# Minibinder variants against a Sphingopyxis DUF2384 domain-containing protein

Target sequence: MGGEVPVIKEAEAVDLRALRERGQLLRGEFLDAFAKLEAAVMDYIVRLELKAAPGTPLTQKLTRLSGAKDHFVHPKKLEERIKAITLLNDKRTDLVHAVLTVIVRYDGSKAIENWFGFQNACHTDKKLRILTVEEMKDMVREAKQLSSQFSHQQLKEAAPAAPASASA

Starting binder: MSKIDKGIVKFIVKKGGSRIEFEMLTNNDDGKPSYDEVQAFVEVLIKIIKRDKLDTPEVLEELKEFAKELKEEFGVDKLEEFIEKYLN

Modelled complex:
């Protein structure tokens, strides 16, 4: 059973393309989960009648929710979740406008490590974020879990109305 | 030993009868990796060399040759700087 050299080289190219496709899917899954989290944030903005222009940035929405924390049954949980969203948004920013590069490490013929490089194309200093497959999976899991936790937060029945309308 | 072939950038070194290889596929249709892609490859390579202590004389010799190639072909200095600052 001979004739193995061209098949081996073609298999390496197939592996790299498959990893690139997987990285694109994991990025898409993360961004989708984060978008659901953003929708949950906006839902509370609307329910609490807080001031939000259509283009209001996420950071400003989170600041306004933090200022309205006494409307929530568990305001300390709200603050913890806002902090988590802020940290996760840094990761989102690094990925959303980035060119994806894939790197594989082999030991002999066996692929033993897979890496993603995200080069942000929108900043003058072009920030590079390097992630393993497992780190990407963890980010997806965190975004999904946080989205679920955030969207199920309870509001107080007789919430104060006045301070939510005061901004300047 | 390193090669750019059919849009794949490779760094290959033999260590104790084993063959260690790092591969990256360029996104570019012409098969020539961009500066940014080479930077990402180098950063992964550096991270793994540090983590796994792959700084044997065999690997160091290959890294020096690769660093020269990357600087001349792509203007990427990071690998040369790593070798000078942390491995020599």
């Amino acid at each position: 059973m001979g004739g193995e050299v061209p098949v081996i080289k073609e298999a390496e190219a197939v592996d790299l393309r498959a990893l690139r496709e997987r990285g694109q899917l994991l990025r898409g899954e993360f961004l989708d989960a984060f978008a659901k989290l953003e929708a949950a944030v906006m839902d509370y903005i609307v329910r609490l009648e807080l001031k939000a222009a259509p283009g209001t940035p996420l950071t400003q929405k989170l600041t306004r929710l933090s200022g309205a924390k006494d409307h929530f049954v568990h305001p300390k949980k709200l603050e913890e979740r806002i902090k988590a969203i802020t940290l996760l948004n840094d990761k989102r920013t690094d990925l959303v406008h980035a060119v994806l590069t894939v790197i594989v490490r082999y030991d002999g013929s066996k692929a033993i490590e897979n890496w993603f490089g995200f080069q942000n194309a929108c900043h003058t200093d072009k920030k590079l974020r390097i992630l393993t497959v497992e780190e990407m999976k963890d980010m997806v899991r965190e975004a999904k879990q946080l989205s679920s936790q955030f969207s199920h937060q309870q509001l107080k029945e007789a919430a104060p109305a006045a301070p939510a309308s005061a901004s300047a | 030993m390193s090669k750019i072939d059919k849009g794949i950038v490779k760094f290959i070194v033999k260590k104790g009868g084993s063959r260690i290889e790092f591969e990256m596929l360029t996104n570019n249709d012409d098969g020539k990796p961009s500066y940014d892609e080479v930077q990402a490859f180098v950063e992964v390579l550096i991270k793994i060399i540090k983590r796994d202590k792959l700084d044997t004389p065999e690997v160091l010799e290959e890294l020096k040759e690769f660093a020269k190639e990357l600087k001349e072909e792509f203007g990427v200095d990071k690998l040369e700087e790593f070798i000078e600052k942390y491995l020599n």

All structures and outcomes here are computed predictions, and no affinity has been measured.

## 1. F22R + V44I

Should the binder carry F22R + V44I, its predicted affinity falls sharply. Binder Phe22 originally lies against target Arg105, and helical Val44 against target Ile103, Trp115 and Ile130. The variant yields no reliable complex. An arginine beside Arg105 could be repelled, but the mutations' effects cannot be separated. The starting design remains the running best.

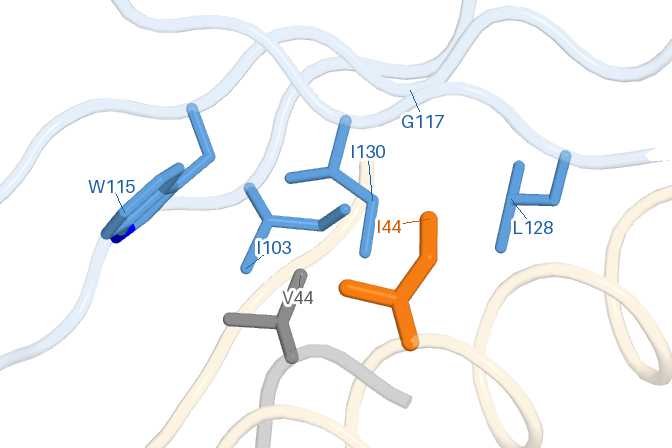
V44I near target Ile103, Trp115 and Ile130, with the old side chain gray, the new one orange and target residues blue. Here and below, any dashes link polar atoms that lie close in one sampled model; the discussion ignores those that don't recur across predictions.

## 2. E23K + V44L

Next to the running best, E23K + V44L is predicted to bind about equally well. On the binder's third strand, Lys23 replaces a like-charge pairing with target Glu12 by a salt bridge. Binder Leu44 keeps valine's hydrophobic partners. The improved charge match brings no apparent net gain, and neither mutation is kept.

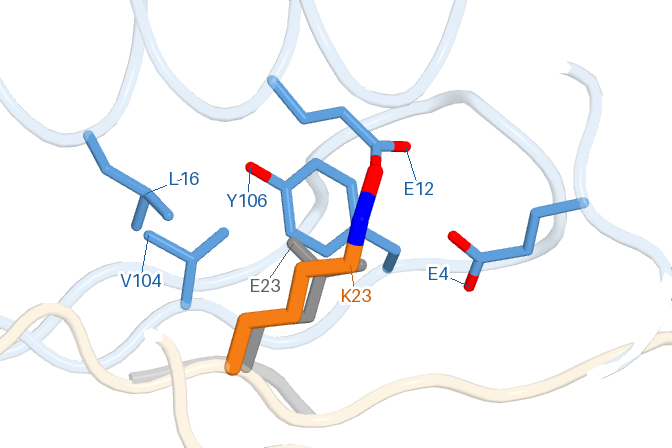
E23K with target Glu12, Leu16, Val104 and Tyr106.

## 3. L25Q + I48R

In silico, affinity declines steeply with L25Q + I48R, and both are discarded. Binder Leu25 normally rests on target Leu16, Arg17 and Arg20, while helical Ile48 meets target Trp115. No dependable pose emerges. Both mutations put polar groups at packing sites, which may explain the loss.

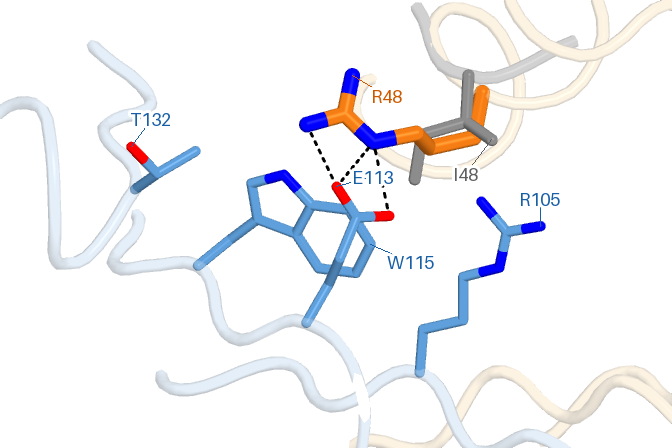
I48R near target Arg105, Glu113 and Trp115.

## 4. D52P + L54Y

D52P + L54Y is predicted to reduce affinity greatly and is dropped. Binder Asp52 forms a salt bridge with target Arg105, which the binder's loop residue Leu54 only grazes. The variant cannot be placed with confidence. Proline removes the charge and may also distort the binder's first helix.

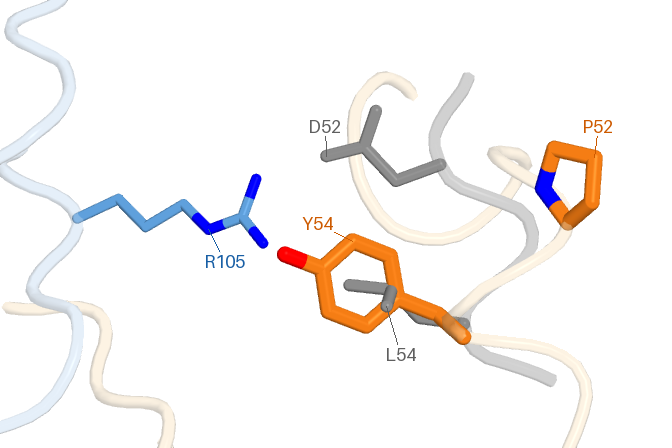
D52P + L54Y laid onto the earlier design's pose, beside target Arg105.

## 5. E23Y + L25Y

Following E23Y + L25Y, modelled binding is weaker. Binder Tyr23 hydrogen-bonds to target Glu12 and adds packing against it and Leu16. Binder Tyr25 keeps leucine's partners and hydrogen-bonds to target Arg17. However, the neighbouring Thr26 loses its backbone hydrogen bond to target Arg20, so the rings may fit awkwardly. The running best is unchanged.

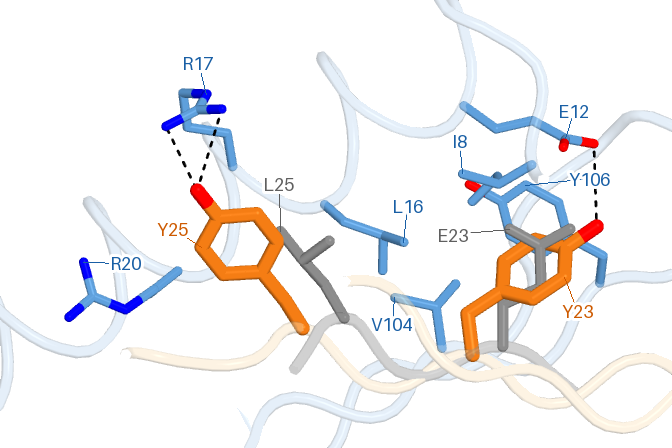
E23Y + L25Y with target Glu12, Leu16, Arg17, Arg20 and Tyr106.

## 6. E21Q + E23L

E21Q + E23L is a stronger predicted binder than the running best. Both original glutamates sit near target Glu12, so replacing them plausibly relieves repulsion. Binder Gln21 gains a hydrogen bond to the backbone of target Gly108, and binder Leu23 nestles against target Glu12, Leu16 and Tyr106. Their backbone pairing with target Tyr106 and Val104 survives. Both mutations are carried forward.

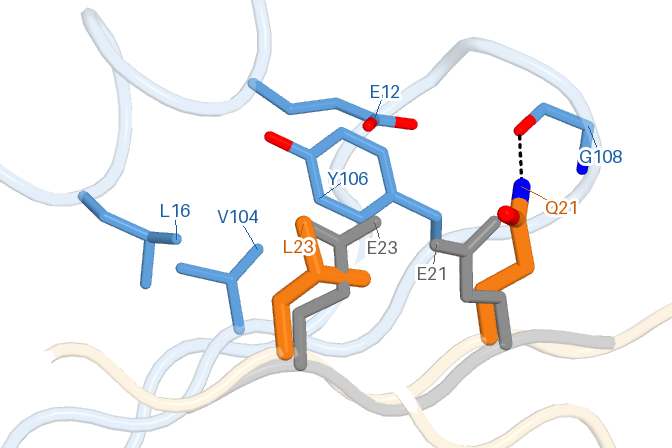
E21Q + E23L with target Glu12, Leu16, Val104, Tyr106 and Gly108.

## 7. D5W + D52Q

With D5W + D52Q, expected affinity falls a long way, and the running best stands. Asp5, on the binder's first strand, touches target Ile8. Binder Asp52 pairs with target Arg105, although it is also near Glu113. The variant has no trustworthy pose. Losing that salt bridge, adding a bulky tryptophan, or both could be responsible.

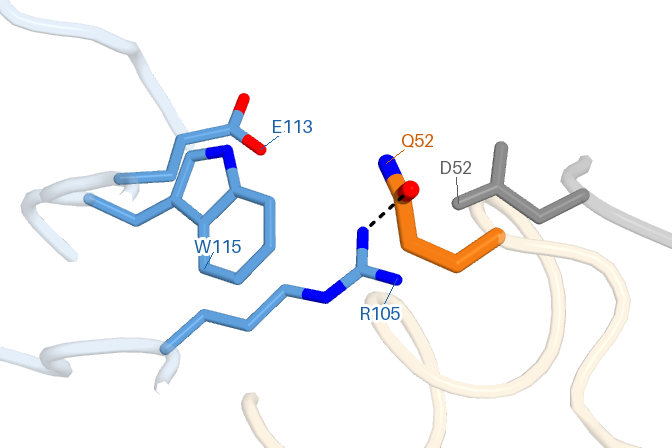
D52Q near target Arg105, Glu113 and Trp115.

## 8. L23M + M24F

Compared with the running best, L23M + M24F is predicted to bind worse and is set aside. Binder Met23 retains leucine's contacts, and binder Phe24 still meets target Thr101 and Ile103. Elsewhere, binder Met1 gains target Glu4 and Pro6, while binder Asp5 leaves target Ile8. These contacts do not clearly explain the decline.

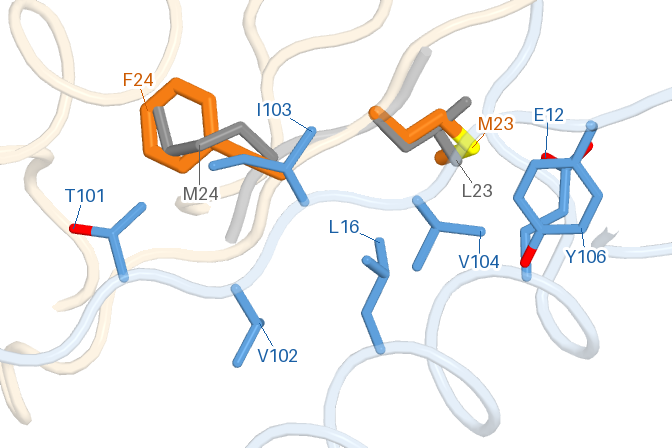
L23M + M24F with target Glu12, Leu16, Thr101, Ile103 and Tyr106.

## 9. L25F + E37D

Computed affinity declines with L25F + E37D, so neither is retained. On the binder's helix, Asp37 hydrogen-bonds to target Thr101, which glutamate only brushed. Binder Phe25 keeps target Leu16 and its backbone bond to Val102, but loses side-chain packing on Arg17, Arg20 and Val102. Binder Thr26 again loses its bond to target Arg20. The ring probably suits this surface less well than leucine.

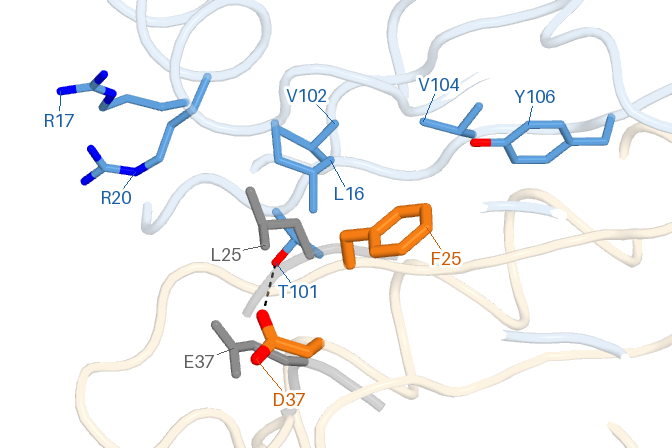
L25F + E37D with target Leu16, Arg17, Arg20, Thr101 and Val102.

## 10. F22N + A40M

In the modelled complex, F22N + A40M is an affinity-reducing change and is not kept. Binder Asn22 makes only glancing contact where phenylalanine lay against target Arg105. Helical Met40 reaches beyond alanine's partner, target Leu128, to Thr101, Gly117 and Gln119. The pose shifts, and binder Ile8 loses target Ile8 and Ala13. The missing ring or the longer methionine could each disturb the fit.

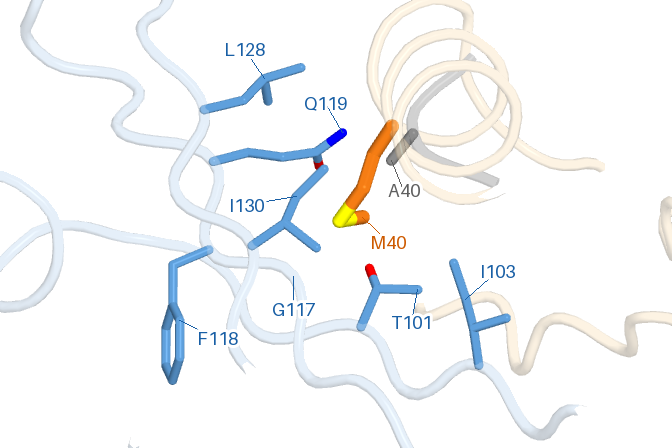
A40M with target Thr101, Gly117, Gln119 and Leu128.

## 11. D5E + A40V

Following D5E + A40V, the binder is predicted to bind more strongly. Binder Glu5 keeps aspartate's contact with target Ile8. Binder Val40 adds target Thr101 to Leu128, and binder Lys47 gains target Trp115, although binder Thr26 loses its bond to target Arg20. Valine plausibly fills a small gap beneath the helix, but its contribution is not isolated. This becomes the running best.

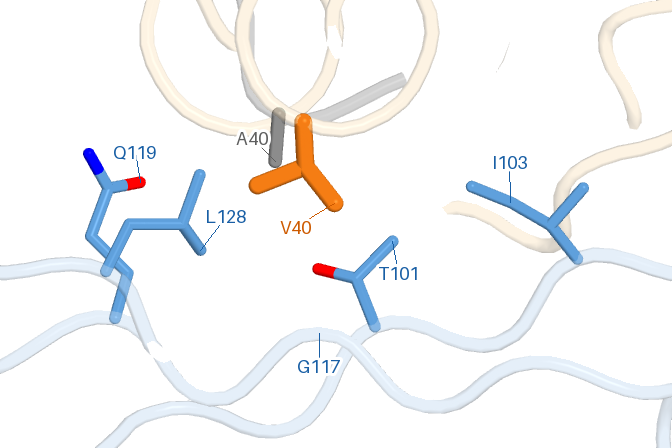
A40V with target Thr101, Gln119 and Leu128.

## 12. Q21S + L23A

Q21S + L23A is a stronger predicted binder than the running best, and replaces it. Binder Ser21 gives up packing on target Tyr106 and the bond to Gly108. Binder Ala23 gives up packing on target Glu12, Leu16 and Tyr106. Both keep their backbone hydrogen bonds. Lost contacts do not explain a gain, though smaller side chains may let the paired strands settle more comfortably.

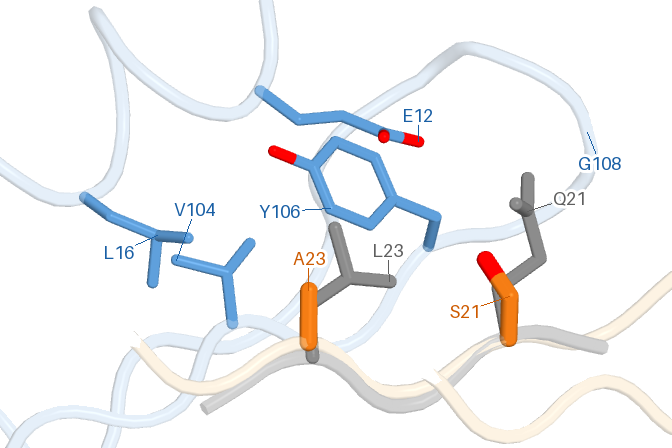
Q21S + L23A with target Glu12, Leu16, Val104, Tyr106 and Gly108.

## 13. K3H + F22R

Should the binder carry K3H + F22R, predicted affinity drops sharply. Binder His3 loses lysine's contact with target Pro6. Binder Arg22 leaves target Arg105 and makes a backbone bond to Tyr106, suggesting that the strand slips. In the shifted pose, binder Lys10, Arg19 and Asn27 lose their bonds to target Glu12, Gly108 and Leu100, respectively. Both mutations are discarded.

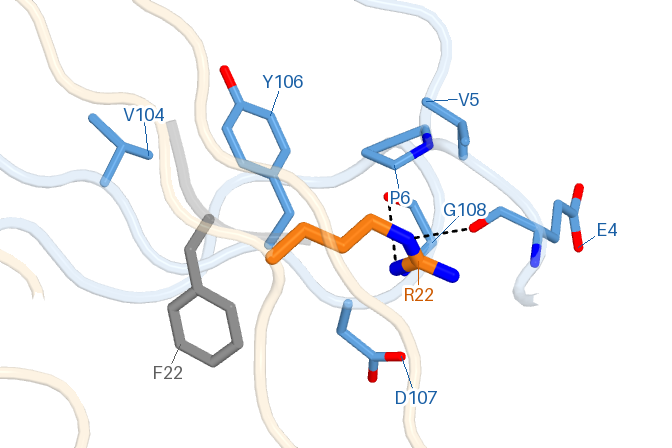
F22R with target Val104, Tyr106, Asp107 and Gly108.

## 14. M24I + E69F

Against the running best, M24I + E69F is expected to bind far worse and is dropped. Binder Ile24 keeps methionine's partners, target Thr101 and Ile103. Position 69, on the binder's second helix, makes no lasting target contact before or after. The contacts leave this large loss unexplained; an effect on the binder's own fold is possible.

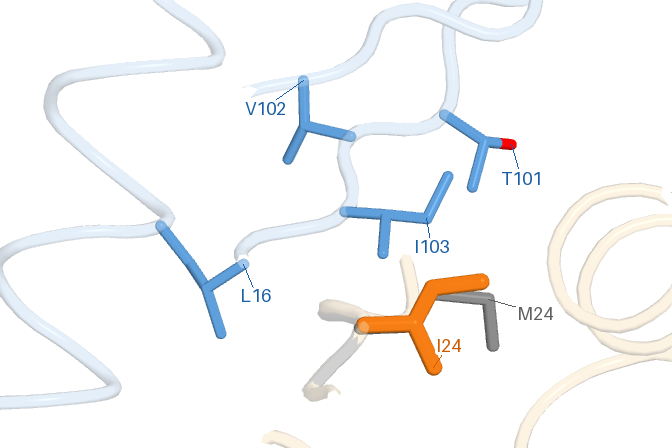
M24I with target Thr101, Val102 and Ile103.

## 15. R19E + A23D

In silico, affinity declines with R19E + A23D. Binder Glu19 removes a like-charge pairing with target Lys9 and keeps the backbone bond to Gly108. Binder Asp23 adds packing on target Leu16 and Tyr106 but returns a negative charge beside Glu12, a plausible cost. Several contacts along the binder's first helix also disappear. The running best is unchanged.

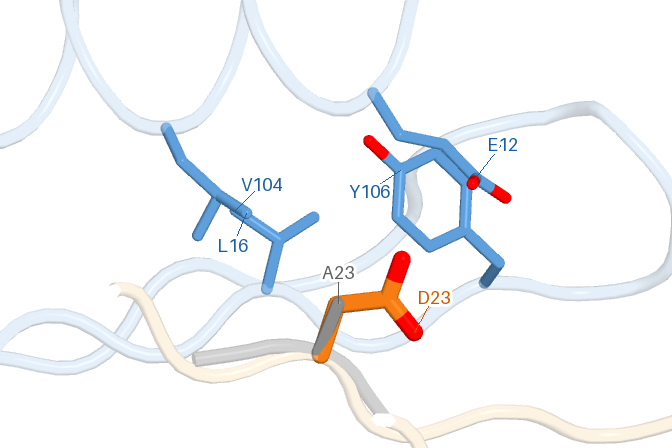
A23D with target Glu12, Leu16, Val104 and Tyr106.

## What the predictions favor

The best design overall is variant 12, carrying D5E + E21S + E23A + A40V relative to the start. Its interface is confidently modelled, and its predicted binding is far better than the starting design's.

Final binder: MSKIEKGIVKFIVKKGGSRISFAMLTNNDDGKPSYDEVQVFVEVLIKIIKRDKLDTPEVLEELKEFAKELKEEFGVDKLEEFIEKYLN

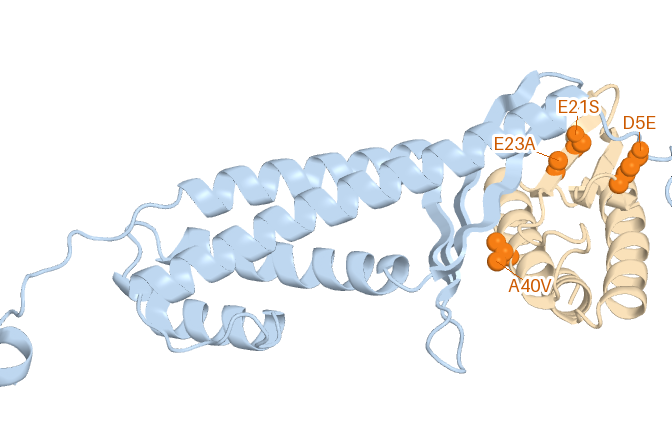
The final complex, with the target pale blue, the binder pale orange and side chains that differ from the start as orange spheres.

Because mutations came in pairs, preferences at single positions are inferences. The predictions favor a binder strand whose positions 19, 21 and 23 pair through the backbone with target Gly108, Tyr106 and Val104. Small, uncharged residues at 21 and 23 do best, and acids near target Glu12 are best avoided. Binder Lys10 supplies a salt bridge to that glutamate.

Along the same strand, the models favor Phe22 against target Arg105, Met24 against Thr101 and Ile103, and Leu25 against Leu16, Arg17 and Arg20. Every variant replacing one of these fares worse, including those with arginine at 22 or an aromatic ring at 24 or 25.

On the binder's helix, the predictions favor compact Val40 against target Thr101 and Leu128, and valine or leucine at 44 against Ile103, Trp115 and Ile130. They also favor keeping hydrophobic Ile48 on target Trp115 and acidic Asp52 beside target Arg105. Across this interface, added bulk and extra contacts alone do not reliably improve predicted binding.